User: Which surface of 1-deoxy-D-xylulose-5-phosphate reductoisomerase, from the Terrabacteria group, does this nanobody cover?

Target: MNHPNWSMGAKITIDSASMMNKGLEVIEAHWLFSLPYEDISVILHRESIIHSMVEFHDTSIMAQLGTPDMKVPIQYALTYPDRLPIVSGKRLNLAEVGRLHFTEMDFDRFRCLKFAYEAGRAGGTMPAVMNAANEAAVAAFLDDRITFLQIEDLIDRALENHSIIENPDLETIQEVDKETRRYVKSLL

Starting nanobody: QVQLQESGGGLVQPGGSLRLSCAASGSISDNYSMGWYRQAPGKQREPVAISHSNGSTNYAEPVKGRFTISRDNAQNKVYLQMNSLKPEDTAVYYCWLFDLDDRTQSWGQGTQVTVSS

Predicted starting complex, target first:
């Protein structure tokens, strides 16, 4: 029987509110651009006009801007050496926007983003554990069995419970995924 | 607290159409998603269609091309236009809301949709 008991759309909403989507994008940026995690940062940006930024060694910053109608906005600060093409959105009127607001990321409020940096830095099986735990916890939340904050608690416990396996093969990742989901469900 | 009230359910013949409506009231932020789930007898509740806070939409595969979700943000309402209805669409349809700022979800009481000859 095919799996998903939840909508991909509903899960995306929950992951956006927890910043798990952003956390996965940080890990992806590390691999895609060969950047160390200390060179990838996330800031809060209320208007969602700036989608990504690259900071060069001369401290100049290039940004990709678009309307909030673009899908999930991604807000990265990336450090040169690689320069990426930035594709702007459609018809943005900055004079009507008037202001752009930025604040530092609040890792205490958005614990999933903190987990993503920790799991990404640890490597091995840890990102797989984080993802599997999140999927199981979000499904439980959507079924009304846990609160939103309990999503973060379950992921934290799964990461603490697991003993990292370095350089896992695909079979190991699949087994870790299954074990992690079973572990999270046992805590419900 | 957020209250959700569904309407528009009923009995319809196969191939027919229905339009569901859901009105949200109470303390709702500017940043929320709304949508529809359904639960057939003896089955798990499943998502049908979601209108996200950023204006994008998602549909479950069995309803794509037949159902259309739309939204009136001024009145905090969501609608589900259901066309080409099939007997397997028979279920209780629940309105769903998730407030991204408060990080809470809310469910309606449900409205019955029955597709039968």
């Amino acid at each position: 029987m095919n799996h998903p008991n939840w909508s991909m759309g509903a899960k995306i909403t929950i992951d956006s509110a927890s910043m798990m989507n952003k956390g996965l994008e940080v890990i992806e940026a590390h691999w895609l651009f060969s950047l160390p995690y200390e060179d990838i940062s996330v800031i809060l940006h209320r208007e969602s006009i700036i989608h990504s930024m690259v900071e060069f060694h001369d401290t100049s910053i290039m940004a990709q801007l678009g309307t909030p109608d673009m899908k999930v906005p991604i807000q990265y600060a990336l450090t040169y050496p690689d320069r990426l093409p930035i594709v702007s959105g459609k018809r943005l009127n900055l004079a009507e926007v008037g202001r752009l607001h930025f604040t530092e990321m609040d890792f205490d409020r958005f614990r999933c983003l903190k987990f993503a940096y920790e799991a990404g830095r640890a490597g091995g099986t840890m990102p797989a554990v984080m993802n599997a735990a999140n999927e199981a916890a979000v499904a439980a939340f959507l079924d009304d069995r846990i609160t939103f904050l309990q999503i973060e608690d379950l992921i934290d416990r799964a990461l603490e419970n697991h003993s990292i396996i370095e350089n896992p093969d695909l079979e190991t990742i699949q087994e870790v995924d299954k074990e992690t989901r079973r572990y999270v469900k046992s805590l419900l | 607290q957020v209250q959700l009230q569904e309407s528009g359910g009923g009995l319809v013949q196969p191939g027919g159409s229905l339009r569901l409506s859901c009105a949200a009231s109470g303390s709702i932020s500017d940043n929320y998603s709304m949508g529809w789930y359904r639960q057939a007898p003896g089955k798990q509740r499943e998502p049908v269609a979601i209108s996200h806070s950023n204006g994008s939409t998602n549909y479950a595969e069995p309803v794509k091309g037949r159902f259309t979700i739309s939204r009136d943000n001024a009145q905090n309402k969501v609608y589900l236009q259901m066309n080409s209805l099939k007997p397997e669409d028979t279920a209780v349809y629940y309105c769903w809301l998730f407030d991204l700022d408060d990080r809470t979800q809310s469910w309606g009481q449900g409205t019955q949709v029955t597709v039968s000859s």

Model: It covers a helix and loop near the start of the target sequence, plus an adjoining patch around target Phe141 and Phe148. Every structure and binding outcome here is predicted rather than measured. Numbering runs sequentially along each chain, without an antibody scheme.

User: Binder Ser56 has no steady contact, while Gln105 packs against target Phe141 and hydrogen-bonds to its backbone and to Asp144. Would p.Ser56Thr + p.Gln105Asn bind weaker than the start, or stronger?

Model: Weaker, the prediction suggests. No reliable pose emerges. The shorter asparagine may miss those bonds, though neither mutation is isolated.

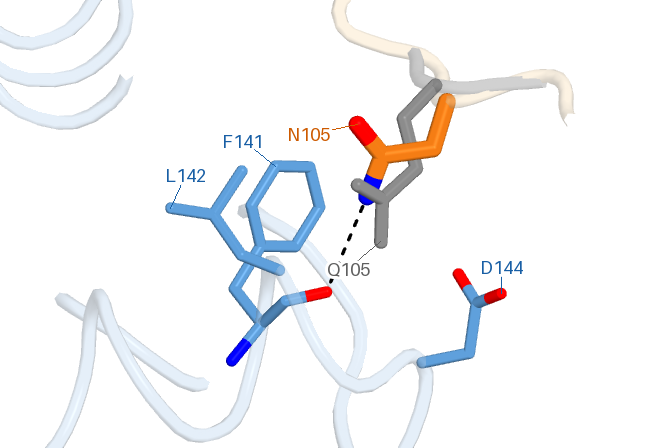
Binder p.Gln105Asn near target Phe141 and Asp144, with the old side chain gray, the new orange and target residues blue. The close-ups each come from a single predicted structure, whose polar contacts are dashed; the text follows the consensus of the predictions, so the two can differ.

User: Binder Ile50 touches target Gly9 and Ala10; binder Phe98 nestles among target Thr13, Ile14, Ala17, Phe141 and Phe148. Does binding rise after p.Ile50Val + p.Phe98Leu?

Model: No, predicted binding falls sharply. Placement becomes uncertain, perhaps because smaller side chains underfill this largely hydrophobic surface.

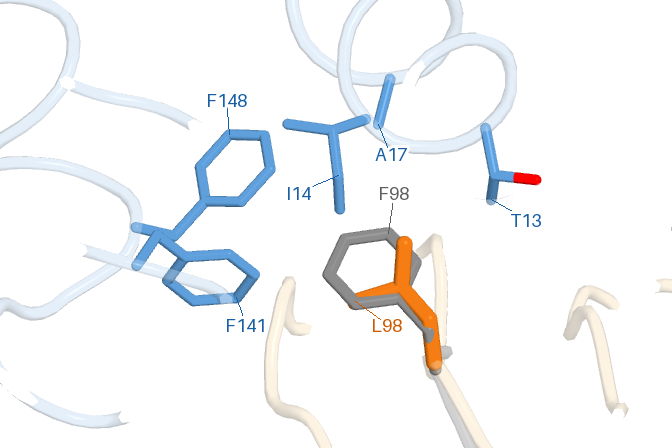
Binder p.Phe98Leu with target Ile14, Phe141 and Phe148.

User: Binder Ser53, in CDR2, lacks a steady contact. Is p.Ser53Pro a stronger binder?

Model: Yes, stronger as modelled, and it becomes the current lead. Proline makes no steady contact either, but the pose shifts, bringing binder Pro47, Ile50 and Asn58 against target Met8. It may stiffen the loop.

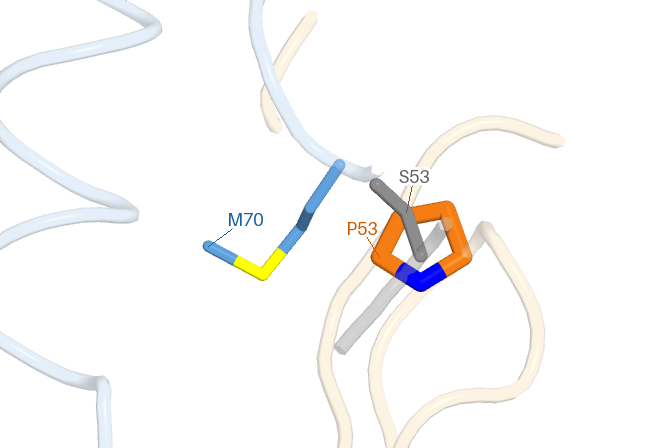
Binder p.Ser53Pro with target Met70.

User: Asn31, in CDR1, also has no steady partner. Is p.Asn31Phe weaker or stronger?

Model: Weaker, it appears from the prediction. Phenylalanine gains packing against target Arg46, so the contacts don't explain the loss.

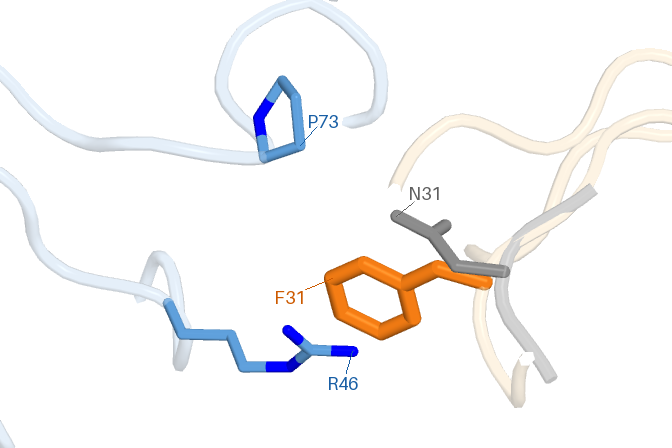
Binder p.Asn31Phe with target Arg46 and Pro73.

User: Binder Ile50 meets target Met8 and Ala10, His52 meets target Gly9, and Leu100 meets target Thr13. Is binding worse or better with p.Ile50Leu + p.His52Ala + p.Leu100His?

Model: Worse, as computed. The pose shifts, leaving Leu50 and His100 only grazing the target and Ala52 without steady contact. Looser packing is a plausible cause.

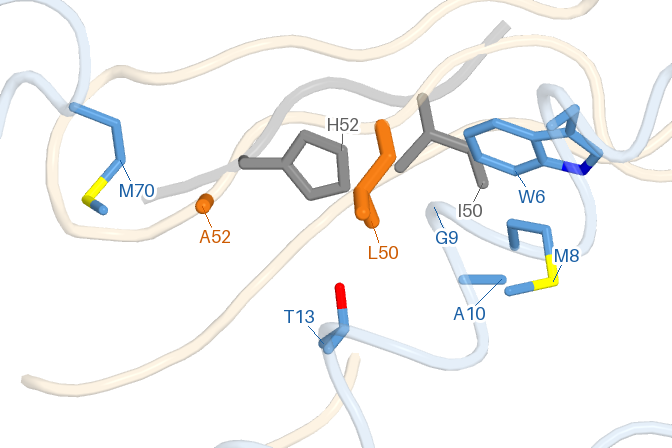
Binder p.Ile50Leu + p.His52Ala with target Met8, Gly9 and Ala10.

User: Does p.Leu100His alone, replacing that CDR3 leucine on target Thr13, reduce affinity?

Model: Yes, predicted affinity drops greatly. Histidine only brushes target Thr13, Ala17 and Arg109, and the shifted pose loses CDR2 packing on target Met8 and Gly9, which probably adds to the cost.

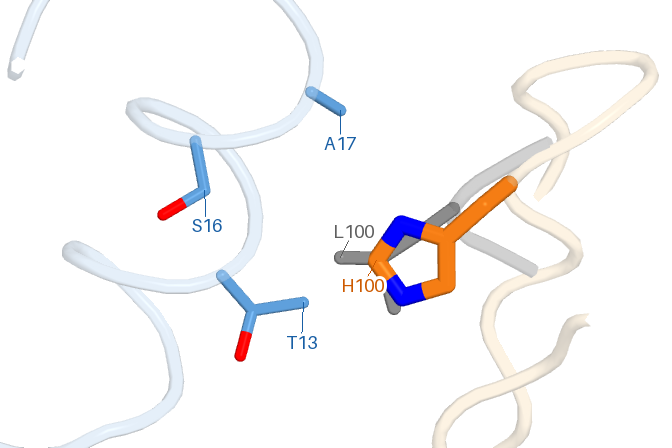
Binder p.Leu100His with target Thr13, Ser16 and Ala17.

User: Ser33, in CDR1, grazes target Thr13. Would p.Ser33Val bind weaker than the current lead, or stronger?

Model: Weaker is the prediction. Valine still only grazes it, while binder His52 and Leu100 lose their packing, suggesting that the branched side chain unsettles these neighbours.

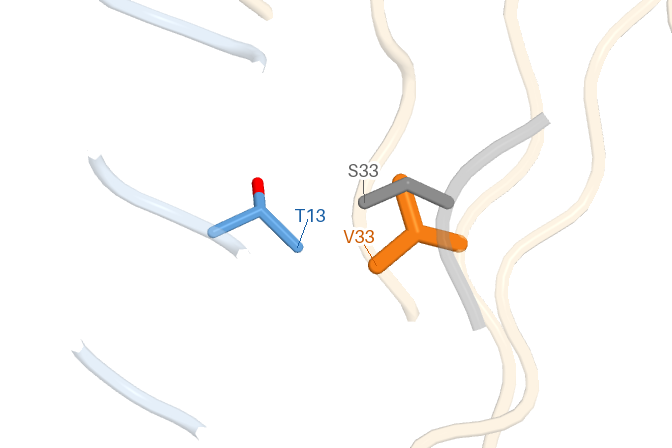
Binder p.Ser33Val with target Thr13.

User: Binder Tyr59 skims target Met8, and Gln105 holds target Phe141. Binder Arg103 lies against target Ala17 and Phe148, bonds to target Arg109's backbone despite their like charges, and salt-bridges target Glu152. Does binding rise after p.Tyr59Val + p.Arg103Val + p.Gln105Met?

Model: No, modelled binding falls steeply, with no dependable pose. The nonpolar replacements presumably forfeit CDR3's polar bonds, though this step cannot separate their effects.

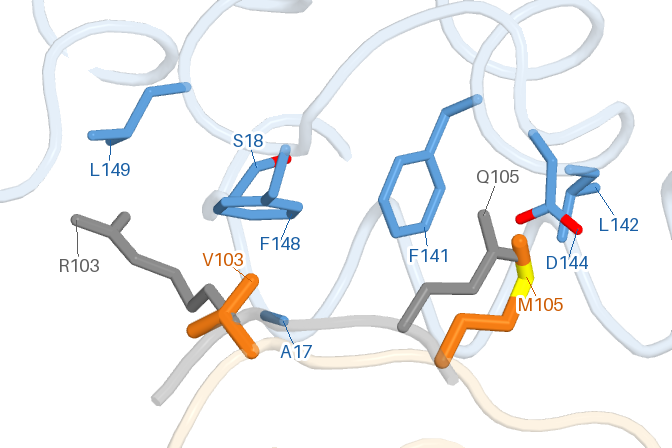
Binder p.Arg103Val + p.Gln105Met with target Ala17, Phe141 and Phe148.

User: Binder His52 rests on target Gly9. Is p.His52Ala alone a stronger binder?

Model: No, it is predicted to be weaker. Alanine finds no steady contact, and binder Pro47 and Ile50 lose target Met8. It may be too short in this setting.

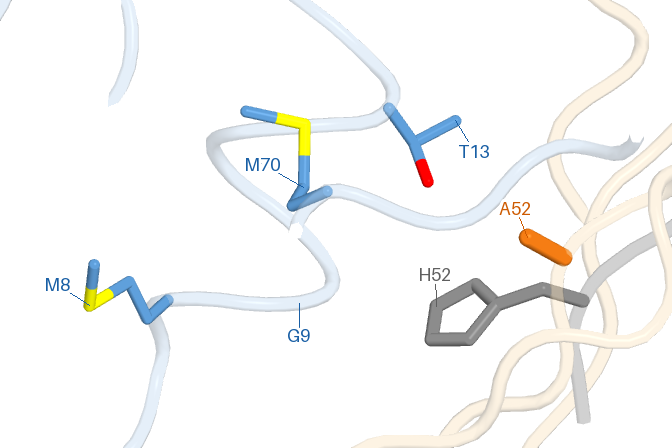
Binder p.His52Ala with target Met8, Gly9 and Thr13.

User: Binder Ser33 grazes target Thr13, Leu100 packs against it, and Ile50 covers target Met8 and Ala10. Is p.Ser33Val + p.Ile50Leu + p.Leu100His a weaker or stronger partner?

Model: Stronger, by prediction, and all three carry forward. Val33 now packs against target Thr13, Leu50 keeps isoleucine's contacts, and His100 lightly meets target Thr13, Ser16 and Ala17. Two of these mutations lose alone, so their shapes probably accommodate one another.

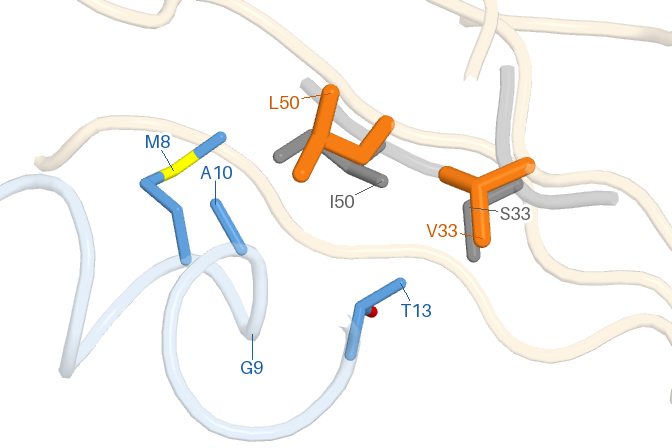
Binder p.Ser33Val + p.Ile50Leu with target Met8, Ala10 and Thr13.

User: Binder Leu50 covers target Met8 and Ala10, and Phe98 fills the pocket beside target Phe141 and Phe148. Is binding worse or better with p.Leu50Ile + p.Phe98Tyr?

Model: Far worse in the model, with no trustworthy pose. The pocket may resist burying tyrosine's hydroxyl, although the reversion could contribute.

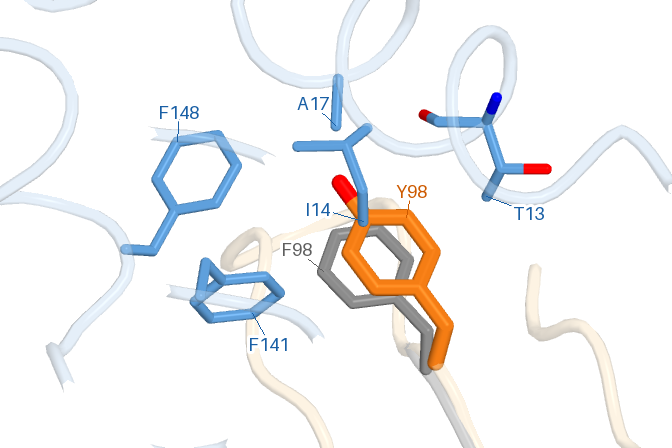
Binder p.Phe98Tyr, laid onto the earlier pose, with target Ile14, Phe141 and Phe148.

User: Binder Tyr59 skims target Met8, Asp101 bonds through its backbone to target Arg109, and Arg103 engages target Ala17, Arg109, Phe148 and Glu152. Does p.Tyr59Glu + p.Asp101Glu + p.Arg103Ser reduce affinity?

Model: Yes, computed affinity decreases greatly. Glu59 still skims the target, Glu101 has no steady contact, and Ser103 retains only target Phe148. The lost hydrogen bonds and salt bridge probably matter.

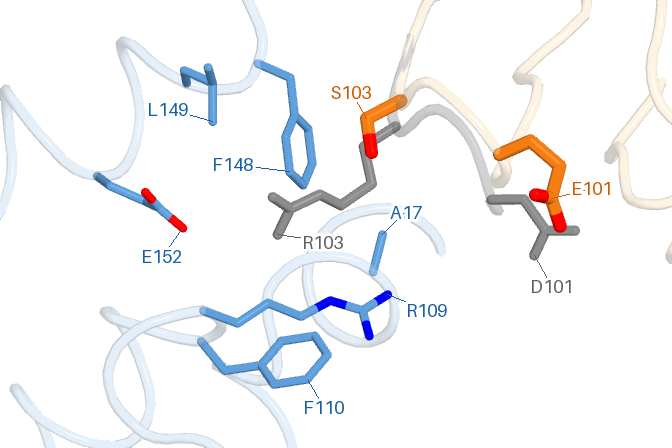
Binder p.Asp101Glu + p.Arg103Ser with target Arg109, Phe148 and Glu152.

User: Would p.Arg103Trp, replacing only that salt-bridging arginine, bind weaker or stronger?

Model: Much weaker, the model indicates. Tryptophan lies against target Arg109, Phe110, Phe148 and Leu149, but arginine's polar bonds vanish, as does binder Asp101's backbone bond. Hydrophobic bulk apparently cannot compensate.

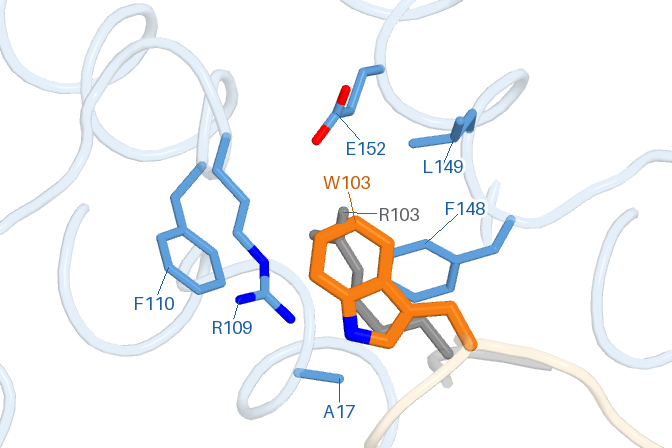
Binder p.Arg103Trp with target Arg109, Phe148 and Glu152.

User: Binder Leu50 and Asn58 share target Met8, while Phe98 occupies its pocket. Does binding rise after p.Leu50Ile + p.Asn58Ser + p.Phe98Gly?

Model: No, expected binding plunges, and no convincing pose remains. Glycine would leave the pocket empty, a likely cause, though not an isolated one.

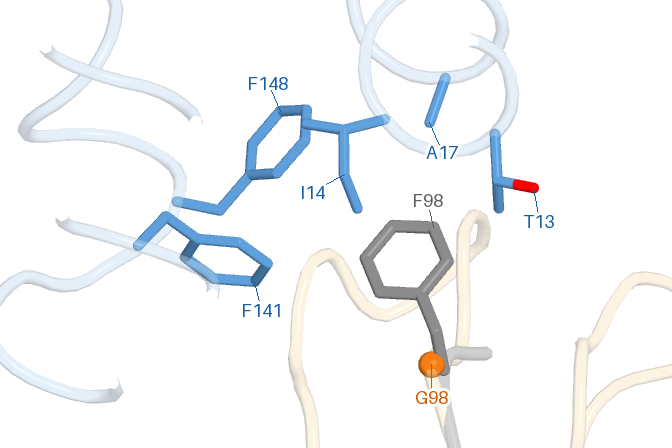
Binder p.Phe98Gly, laid onto the earlier pose, with target Ile14, Phe141 and Phe148.

User: Binder Asn31 has no steady contact, and His52 now only brushes target Met8, Gly9 and Thr13. Is p.Asn31Phe + p.His52Ala a stronger binder?

Model: Yes, it is predicted stronger and becomes the current lead, although each mutation loses alone in an earlier step. The pose shifts: Ala52 settles on target Gly9, and framework Tyr37 trades target Asn5 for Leu142 and Asp144. The smaller alanine may permit this reseating. Phe31 makes no steady contact, leaving its role unexplained.

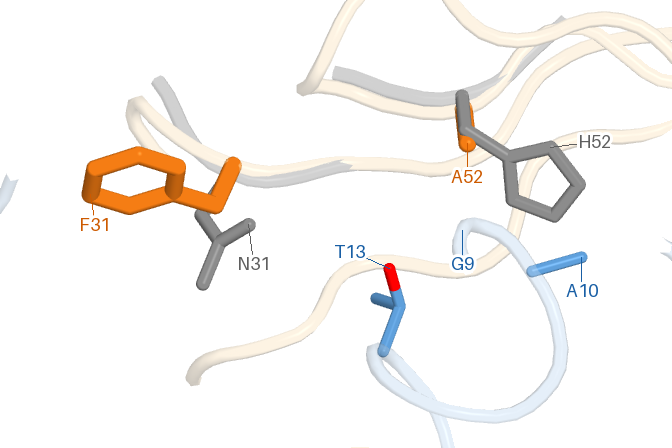
Binder p.Asn31Phe + p.His52Ala with target Gly9, Ala10 and Thr13, the old binder laid onto the new pose.

User: Binder Ser56 skims target Gly9 and Ala10. Binder Asn58 touches target Trp6 and bonds to the target backbone at Asn5 and Ser7, while Phe98 keeps its pocket. Is p.Ser56Lys + p.Asn58Arg + p.Phe98Leu a weaker or stronger partner?

Model: Far weaker, as predicted, with placement unresolved. Long cationic side chains may crowd the target loop, and leucine may underfill the pocket.

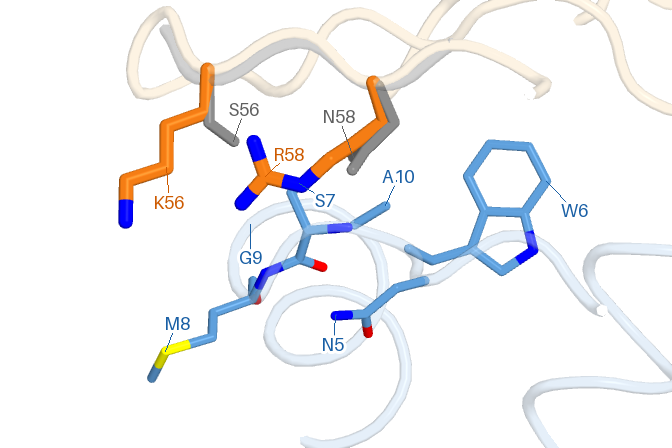
Binder p.Ser56Lys + p.Asn58Arg, laid onto the earlier pose, with target Asn5 through Ala10.

User: Binder His100 now packs against target Thr13, Ser16 and Ala17, hydrogen-bonding to that serine. Is binding worse or better with p.His100Met?

Model: Worse, as modelled. Methionine keeps target Thr13 and Ala17 but loses the serine, suggesting that the hydrogen bond helps in this pose.

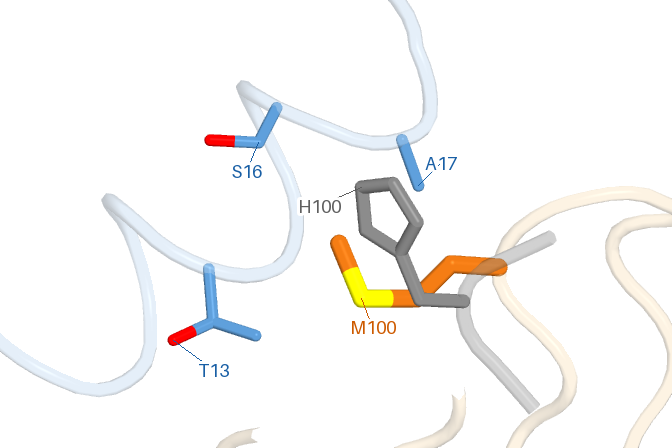
Binder p.His100Met with target Thr13, Ser16 and Ala17.

User: Which design is best overall?

Model: The one carrying p.Asn31Phe + p.Ser33Val + p.Ile50Leu + p.His52Ala + p.Ser53Pro + p.Leu100His. It is predicted to bind far better than the start, with a confidently modelled interface.

Final nanobody: QVQLQESGGGLVQPGGSLRLSCAASGSISDFYVMGWYRQAPGKQREPVALSAPNGSTNYAEPVKGRFTISRDNAQNKVYLQMNSLKPEDTAVYYCWLFDHDDRTQSWGQGTQVTVSS

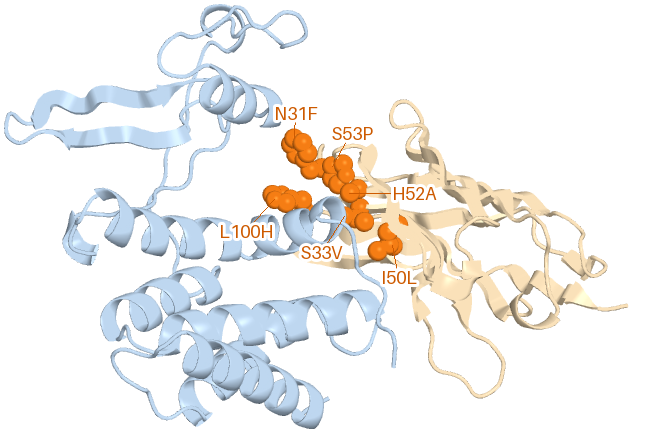
The final complex, target pale blue and binder pale orange, with side chains that differ from the start as orange spheres.

User: What does this target want from a binder?

Model: The predictions favor two CDR3 anchors: phenylalanine at 98, among target Ile14, Ala17, Phe141 and Phe148, and arginine at 103, reaching target Glu152 and Arg109's backbone. Every variant replacing either fares far worse, though Phe98 never changes alone.

Along the target's early helix, they favor compact binder residues Val33, Ala52 and Pro53, with His100 bonding to target Ser16. Binder Leu50 and Asn58 cover target Trp6, Trp96 and Gln105 meet target Phe141, and framework Tyr37, Gln44, Arg45 and Trp107 engage target residues 142 to 145.

The predictions discourage shrinking or hydroxylating the phenylalanine anchor, or trading polar bonds for hydrophobic bulk. They favor judging the surrounding positions in combination, since mutations that lose alone can help together.